The target is a CBS domain-containing protein from Conexibacter.

Target sequence: MGILTHVPVLRADRPLREAVEALRQVDVPALPVADEHGRFRGIFGEREFIAAIFPGYLGELRFAGFLPRSLDVAIERRSGCLAQPLLDFANREPIAVTEGFSDAELAETFLHHRVLIIPVLDPEHRVTGVITRRTFFEIVSGRLPEV

Starting minibinder: SPEYIASPELRKALKKAVDKVYEDESLTFKQKDEQLEIIVKMLYASPEEKKEYLEALRKLNPELYDDLKYYVEKEAQ

The predicted pose of the binder on its target:
């Protein structure tokens, strides 16, 4: 059983819309982002999508009473983000591991950083796949005495 | 604290500025995003920081700078 999940790698320079469409087609909560040369630049997932639609200043405007607190207004005001470059909304400082990682490194990463997905990079800084918390759970729990 | 709360006059001017940004069809998405973030920072900034944010706004939207300058300077007194 492989620990690596092979997923689409998003292009940093493409419109955010493409990333959202790709994310809807996969069973992982986030996808890696790379530049035009295939080099890892970050991740884009459900958290990053929510942040794109609900930036901090929007919440502050709603709290101050400058804007109504409706989902429709948020969507209307923010849909223009779909035409912007993906990299503008990506998490550019994600936690990733390099090939040769250990199980202890993975466990520490999932617990310490509270992440759902860890990109795996080769020596050329290219994405070879991702490790999900779900897959890690399945592998580890499958090794336990019968449960 | 009370010293970091925009006066009623400045809050009213900032509300009008927010409305102008959203209603200005000549602004790109990125321009609106940048200007709204600055305006929000002015709501909660110290008097010195408000001046800095106002100057940052000057090059991005001179009309908003002109609209807000009086109220920002008044709070610094």
């Amino acid at each position: 059983m492989g620990i690596l999940t092979h997923v689409p790698v998003l292009r940093a320079d493409r419109p955010l819309r493409e990333a959202v469409e790709a994310l809807r087609q996969v069973d992982v909560p986030a996808l890696p982002v790379a530049d035009e040369h295939g080099r890892f630049r970050g991740i884009f997932g459900e958290r990053e999508f929510i942040a794109a639609i609900f930036p901090g200043y929007l919440g502050e405007l709603r709290f101050a009473g400058f804007l109504p607190r409706s989902l429709d207004v948020a969507i209307e005001r923010r849909s223009g983000c779909l035409a912007q470059p993906l990299l503008d909304f990506a998490n550019r400082e994600p936690i990733a591991v390099t090939e040769g990682f250990s199980d202890a490194e993975l466990a520490e990463t999932f617990l310490h950083h509270r992440v759902l997905i860890i990109p795996v990079l080769d020596p050329e800084h290219r994405v070879t796949g991702v490790i999900t918390r779900r897959t890690f759970f399945e592998i580890v729990s499958g090794r336990l005495p019968e449960v | 604290s009370p010293e970091y709360i925009a006066s009623p006059e400045l809050r009213k001017a900032l509300k009008k500025a927010v409305d102008k940004v959203y209603e200005d069809e000549s602004l790109t998405f990125k321009q609106k995003d940048e200007q709204l973030e600055i305006i929000v920072k002015m709501l909660y900034a110290s008097p010195e920081e408000k001046k800095e944010y106002l100057e940052a706004l000057r090059k991005l939207n001179p009309e908003l700078y002109d609209d807000l300058k009086y109220y920002v300077e008044k709070e610094a007194q």

All structures and changes in binding described here are computed predictions, and none has been checked by measurement.

Problem: Comment on whether R11V with D33S favours or disfavours binding to the target.

Solution: The pair strongly disfavours predicted binding. In the starting design, R11 on helix 1 hydrogen-bonds to the backbone of target A64. D33 on helix 2 packs against and hydrogen-bonds to target Y57, and forms a salt bridge with target R78. The variant has no reliable modelled placement, so neither substitution can be singled out. The start remains the running best.

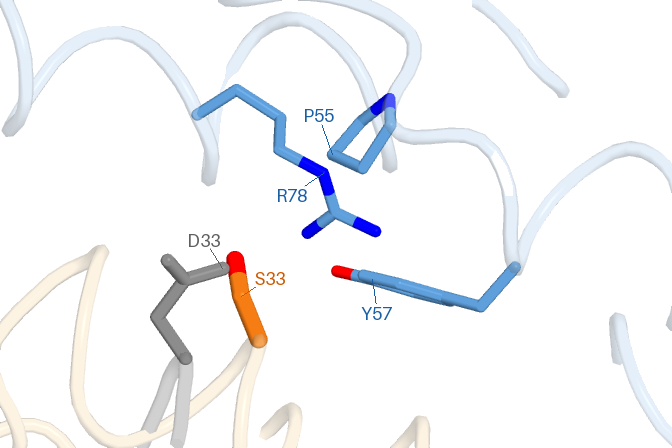
Binder D33S near target P55, Y57 and R78, with the old side chain gray, the new one orange and target residues blue. Dashes in these pictures mark polar contacts in a single prediction; some don't hold up in repeat predictions, and the text doesn't count them.

Problem: True or false? The V40A variant and the running best bind the target about equally.

Solution: False; the variant is predicted to bind far better. On helix 2, valine touches target Y57, E60 and L61, whereas alanine touches only Y57 and L61. Binder E37 now reaches Y57, although binder V18 loses target F66. The smaller side chain may let the helix settle more comfortably against the target. V40A is carried forward in the running best.

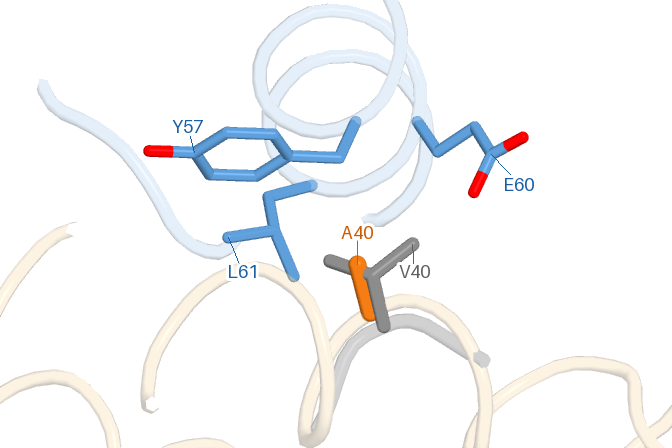
Binder V40A with target Y57, E60 and L61.

Problem: Describe how the A40Y variant binds the target compared with the running best.

Solution: It is predicted to bind more weakly. Tyrosine keeps target Y57, trades L61 for L58 and F66, and hydrogen-bonds to the F66 backbone. Binder helix 1 gains contacts with target F63 and G65, but R11 loses its hydrogen bond and V18 loses target L61. The bulky ring seems to force a less favourable fit, so A40 stays.

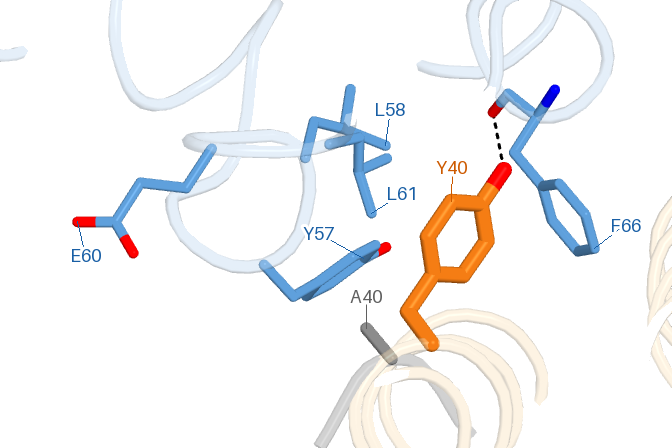
Binder A40Y with target Y57, L58, E60, L61 and F66.

Problem: Is the variant with Y22E and Y44K a stronger binder than the running best?

Solution: No, it is predicted to be much weaker. Binder Y22 on helix 1 lies against target R77, while Y44 on helix 2 only grazes target E60 and A64. The new E22 forms a salt bridge with R77 and touches target L67, and K44 pairs with E60. Exposed salt bridges may repay little of the cost of shedding water, though this variant cannot separate the two substitutions. Neither is kept.

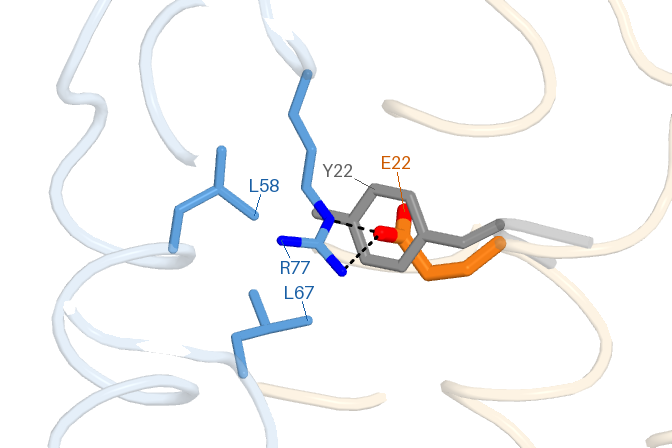
Binder Y22E with target L58, L67 and R77.

Problem: Comment on whether L36K favours or disfavours binding.

Solution: It disfavours binding in the prediction. Leucine on helix 2 rests on target Y57. Lysine gives up that contact and brings a positive charge close to target R78. Lost hydrophobic packing and repulsion plausibly both contribute, and L36 stays.

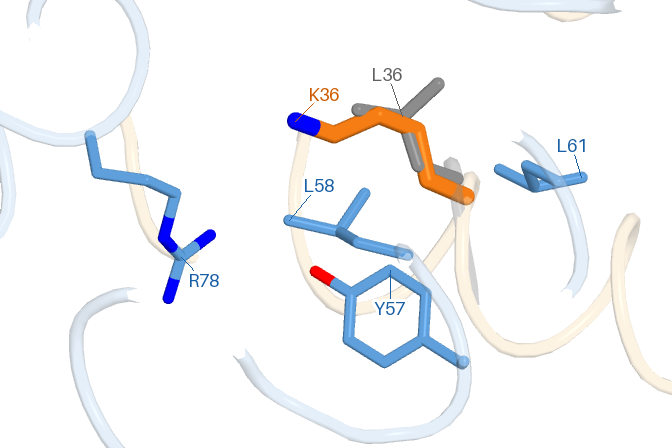
Binder L36K with target Y57, L58, L61 and R78.

Problem: True or false? The variant with D33I and A40Y binds about as well as the running best.

Solution: False; it is predicted to bind far worse, and no dependable complex emerges. Isoleucine cannot supply the polar bonds that binder D33 makes with target Y57 and R78, and tyrosine at 40 is already unfavourable alone. The share due to D33I is uncertain, and both are discarded.

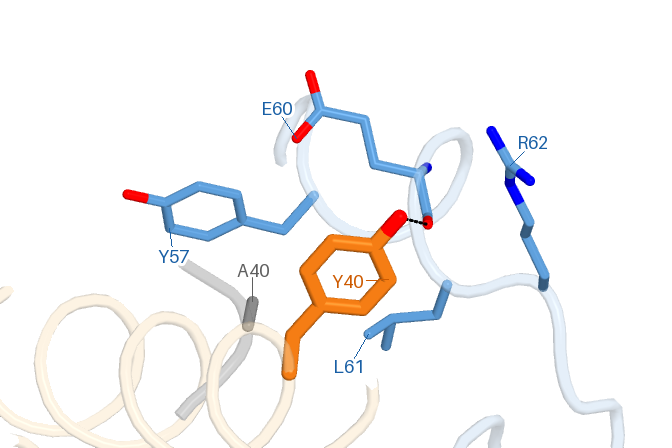
Binder A40Y with target Y57, E60, L61 and R62.

Problem: Describe how the variant with R11V and K15R binds compared with the running best.

Solution: It is expected to bind more weakly. Position 11 exchanges its hydrogen bond to the target A64 backbone for packing on target F66. Further along helix 1, R15 keeps the lysine's contact with F66 and adds a hydrogen bond to the target G65 backbone. The new bond may not make up for the old, but the effects are entangled. Neither substitution is adopted.

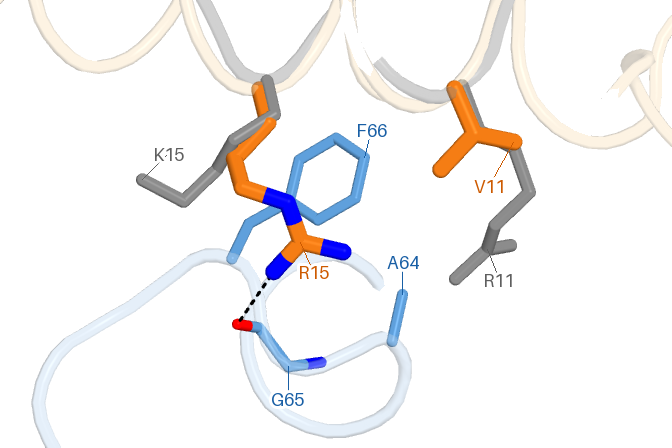
Binder R11V and K15R with target A64, G65 and F66.

Problem: Is the F29I variant a stronger binder than the running best?

Solution: No, it is modelled as weaker. Phenylalanine on helix 2 spreads across target R78, G80, C81 and Q84, while isoleucine reaches only G80 and C81. Despite gains elsewhere, a broad, flat ring appears to suit this patch better than a short, branched chain. F29 stays.

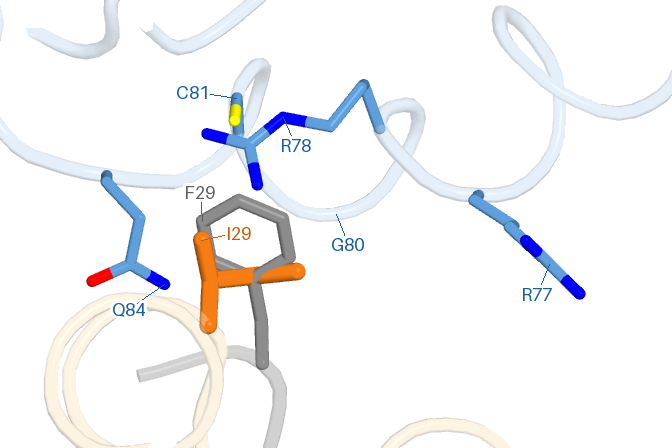
Binder F29I with target R77, R78, G80, C81 and Q84.

Problem: Comment on whether E37A with A56V favours or disfavours binding.

Solution: The pair disfavours predicted binding. Position 37 on helix 2 touches target Y57 as either glutamate or alanine, and position 56 on helix 3 makes no lasting target contact in either form. The contacts do not explain the decline, and the running best is unchanged.

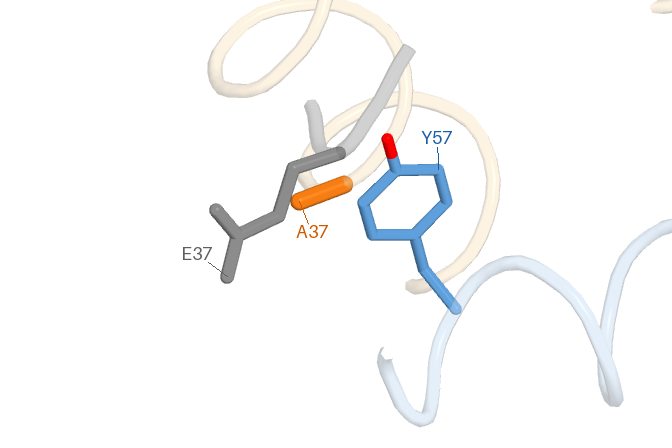
Binder E37A with target Y57.

Problem: True or false? The E37L variant and the running best bind about equally.

Solution: False; the variant is predicted to bind far worse. Leucine packs against target Y57 just as glutamate does, and binder V18 even regains target F66. Nothing in these contacts accounts for so large a drop. E37 stays.

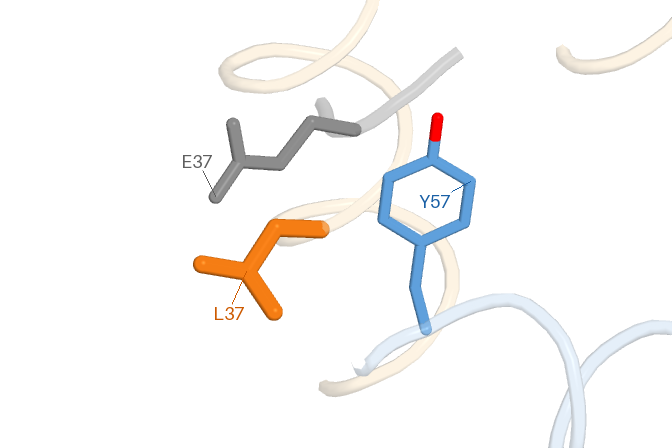
Binder E37L with target Y57.

Problem: Describe how the variant with Y22E alone binds compared with the running best.

Solution: It is predicted to bind much more weakly. Glutamate touches target L67 and R77 and again forms a salt bridge with R77, while binder L36 loses target Y57. This substitution therefore suffices for a large loss without Y44K. An aromatic ring against the arginine seems worth more than an opposite charge, and Y22 stays.

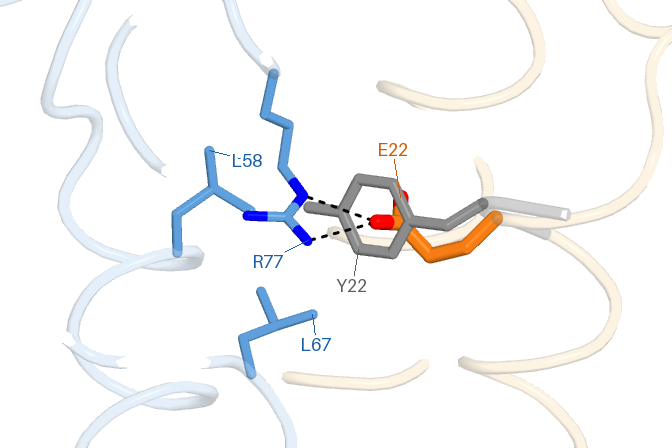
Binder Y22E with target L58, L67 and R77.

Problem: Is the R11E variant a stronger binder than the running best?

Solution: No, its computed binding is far weaker. Glutamate touches target F66 but loses arginine's hydrogen bond to the target A64 backbone. A carboxylate cannot donate to a backbone carbonyl, and neither can valine's side chain, which suggests that this position needs a donor. R11 stays.

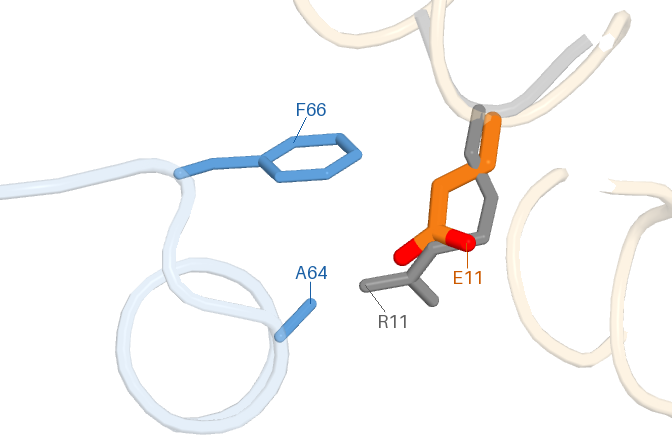
Binder R11E with target A64 and F66.

Problem: Comment on whether E37Y favours or disfavours binding.

Solution: It does neither, with predicted binding about the same. Tyrosine preserves the contact with target Y57, and binder K41 gains a salt bridge with target E60. Unlike alanine and leucine, glutamate and tyrosine both have polar tips, which might matter here, though the contacts do not show it. The running best keeps E37.

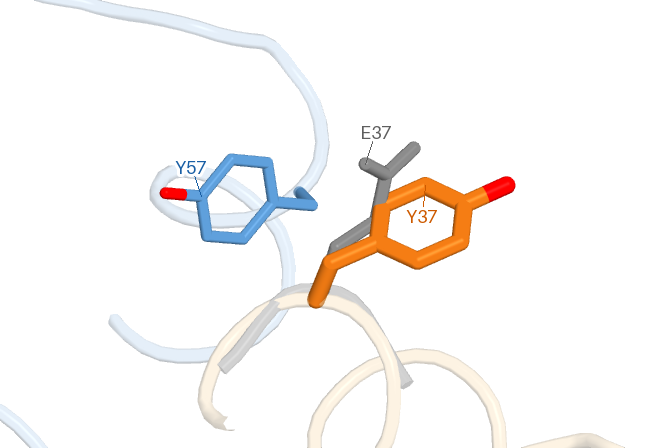
Binder E37Y with target Y57.

Problem: True or false? The variant with L36W and A40L binds about as well as the running best.

Solution: False; it is predicted to bind far worse and finds no convincing position on the target. Binder L36 and A40 sit a helical turn apart, both against target Y57. Enlarging them together probably overcrowds that surface, though their separate effects are unknown. Both substitutions are dropped.

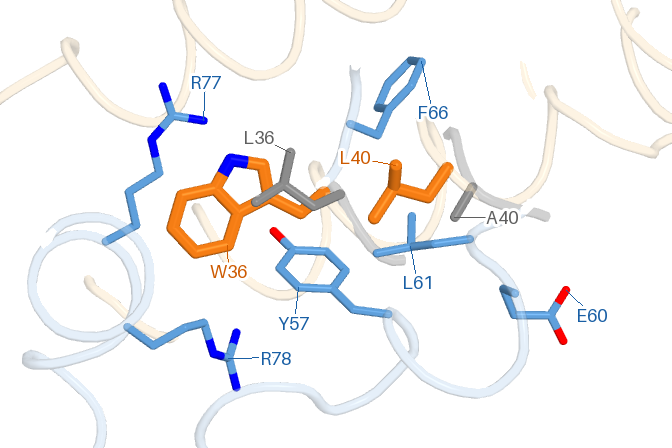
Binder L36W and A40L with target Y57, E60, L61, F66, R77 and R78.

Problem: Describe how the variant with D33E and A40E binds compared with the running best.

Solution: It is expected to bind more weakly. Binder E33 preserves the aspartate's interactions with target Y57 and R78. Binder E40 still touches target Y57 and L61 but also presses a negative charge against target E60. Repulsion and added bulk are likely causes, although neither substitution is tested alone. Neither is retained.

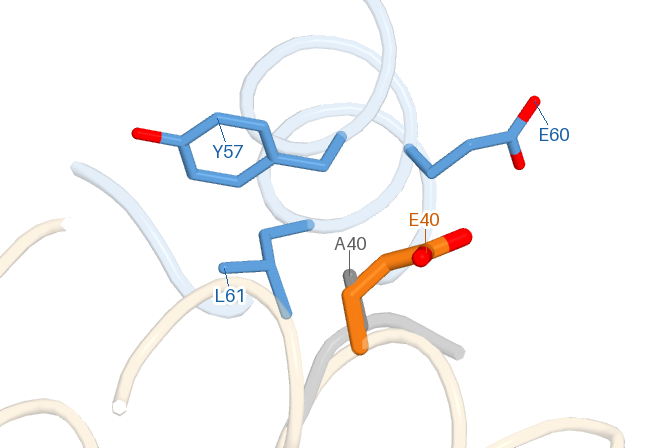
Binder A40E with target Y57, E60 and L61.

Problem: Is the variant with V18I and Y44F a stronger binder than the running best?

Solution: No, it is predicted to be weaker. On helix 1, I18 adds target F66 to valine's contact with target L61, but binder L14 loses F66. Binder F44, like tyrosine, only brushes target E60 and A64. This reshuffling offers no clear explanation, and the running best stands.

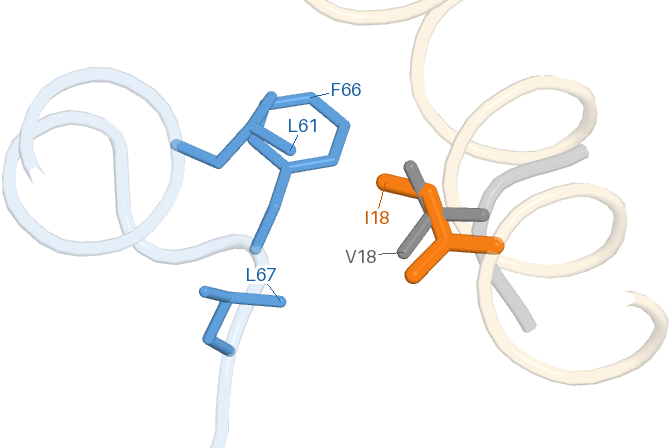
Binder V18I with target L61, F66 and L67.

Problem: Comment on whether D33S with Y44R favours or disfavours binding.

Solution: The pair favours predicted binding. Binder S33 gives up the aspartate's contacts with target Y57 and replaces the salt bridge to target R78 with a hydrogen bond. Binder R44 only skims target E60, and binder L36 gains target L61. A smaller residue at 33 may ease helix packing, and arginine may suit the nearby acid, but neither can take sole credit. D33S also appears in the much weaker variant with R11V, so its setting seems to matter. Both substitutions join the running best.

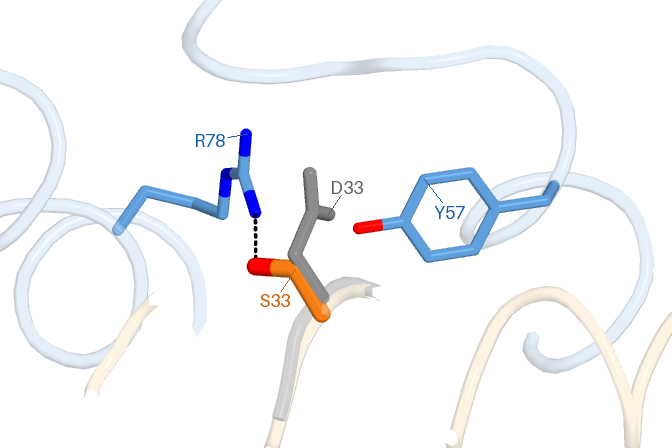
Binder D33S with target Y57 and R78.

The best design overall carries D33S, V40A and Y44R. It is predicted to bind far better than the start, through a confidently modelled interface.

Final sequence: SPEYIASPELRKALKKAVDKVYEDESLTFKQKSEQLEIIAKMLRASPEEKKEYLEALRKLNPELYDDLKYYVEKEAQ

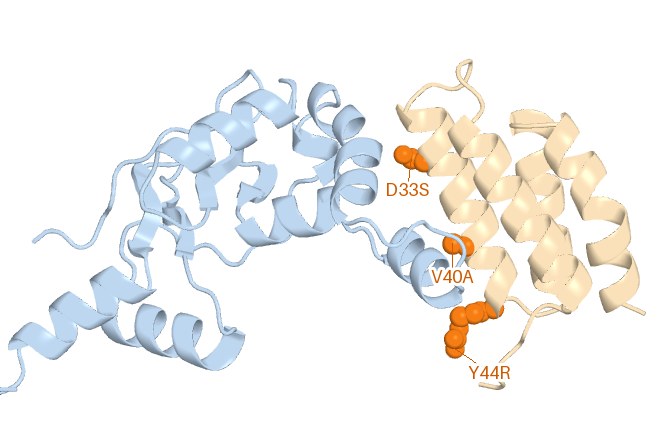
The final complex, with the target pale blue, the binder pale orange and side chains that differ from the start as orange spheres.

The predictions favour a binder that meets target Y57 and L61 with leucine at 36 and a small alanine at 40, the clearest single gain. On helix 1, they favour a hydrogen-bond donor, R11, for the target A64 backbone. Binder V18 covers target L61, while L14, K15 and helix 2's L43 surround target F66. Aromatic rings are preferred at 22, against target R77, and at 29, across target R78, G80, C81 and Q84. Position 33 does best as a small polar serine bonded to R78, at least when paired with arginine at 44, and position 37 accepts glutamate or tyrosine.

The models argue against bulk at 40, leucine at 37, and like charges beside target R78 or E60. They also discourage trading the ring at 22 for a salt bridge: against this target, an added contact does not by itself mean tighter predicted binding.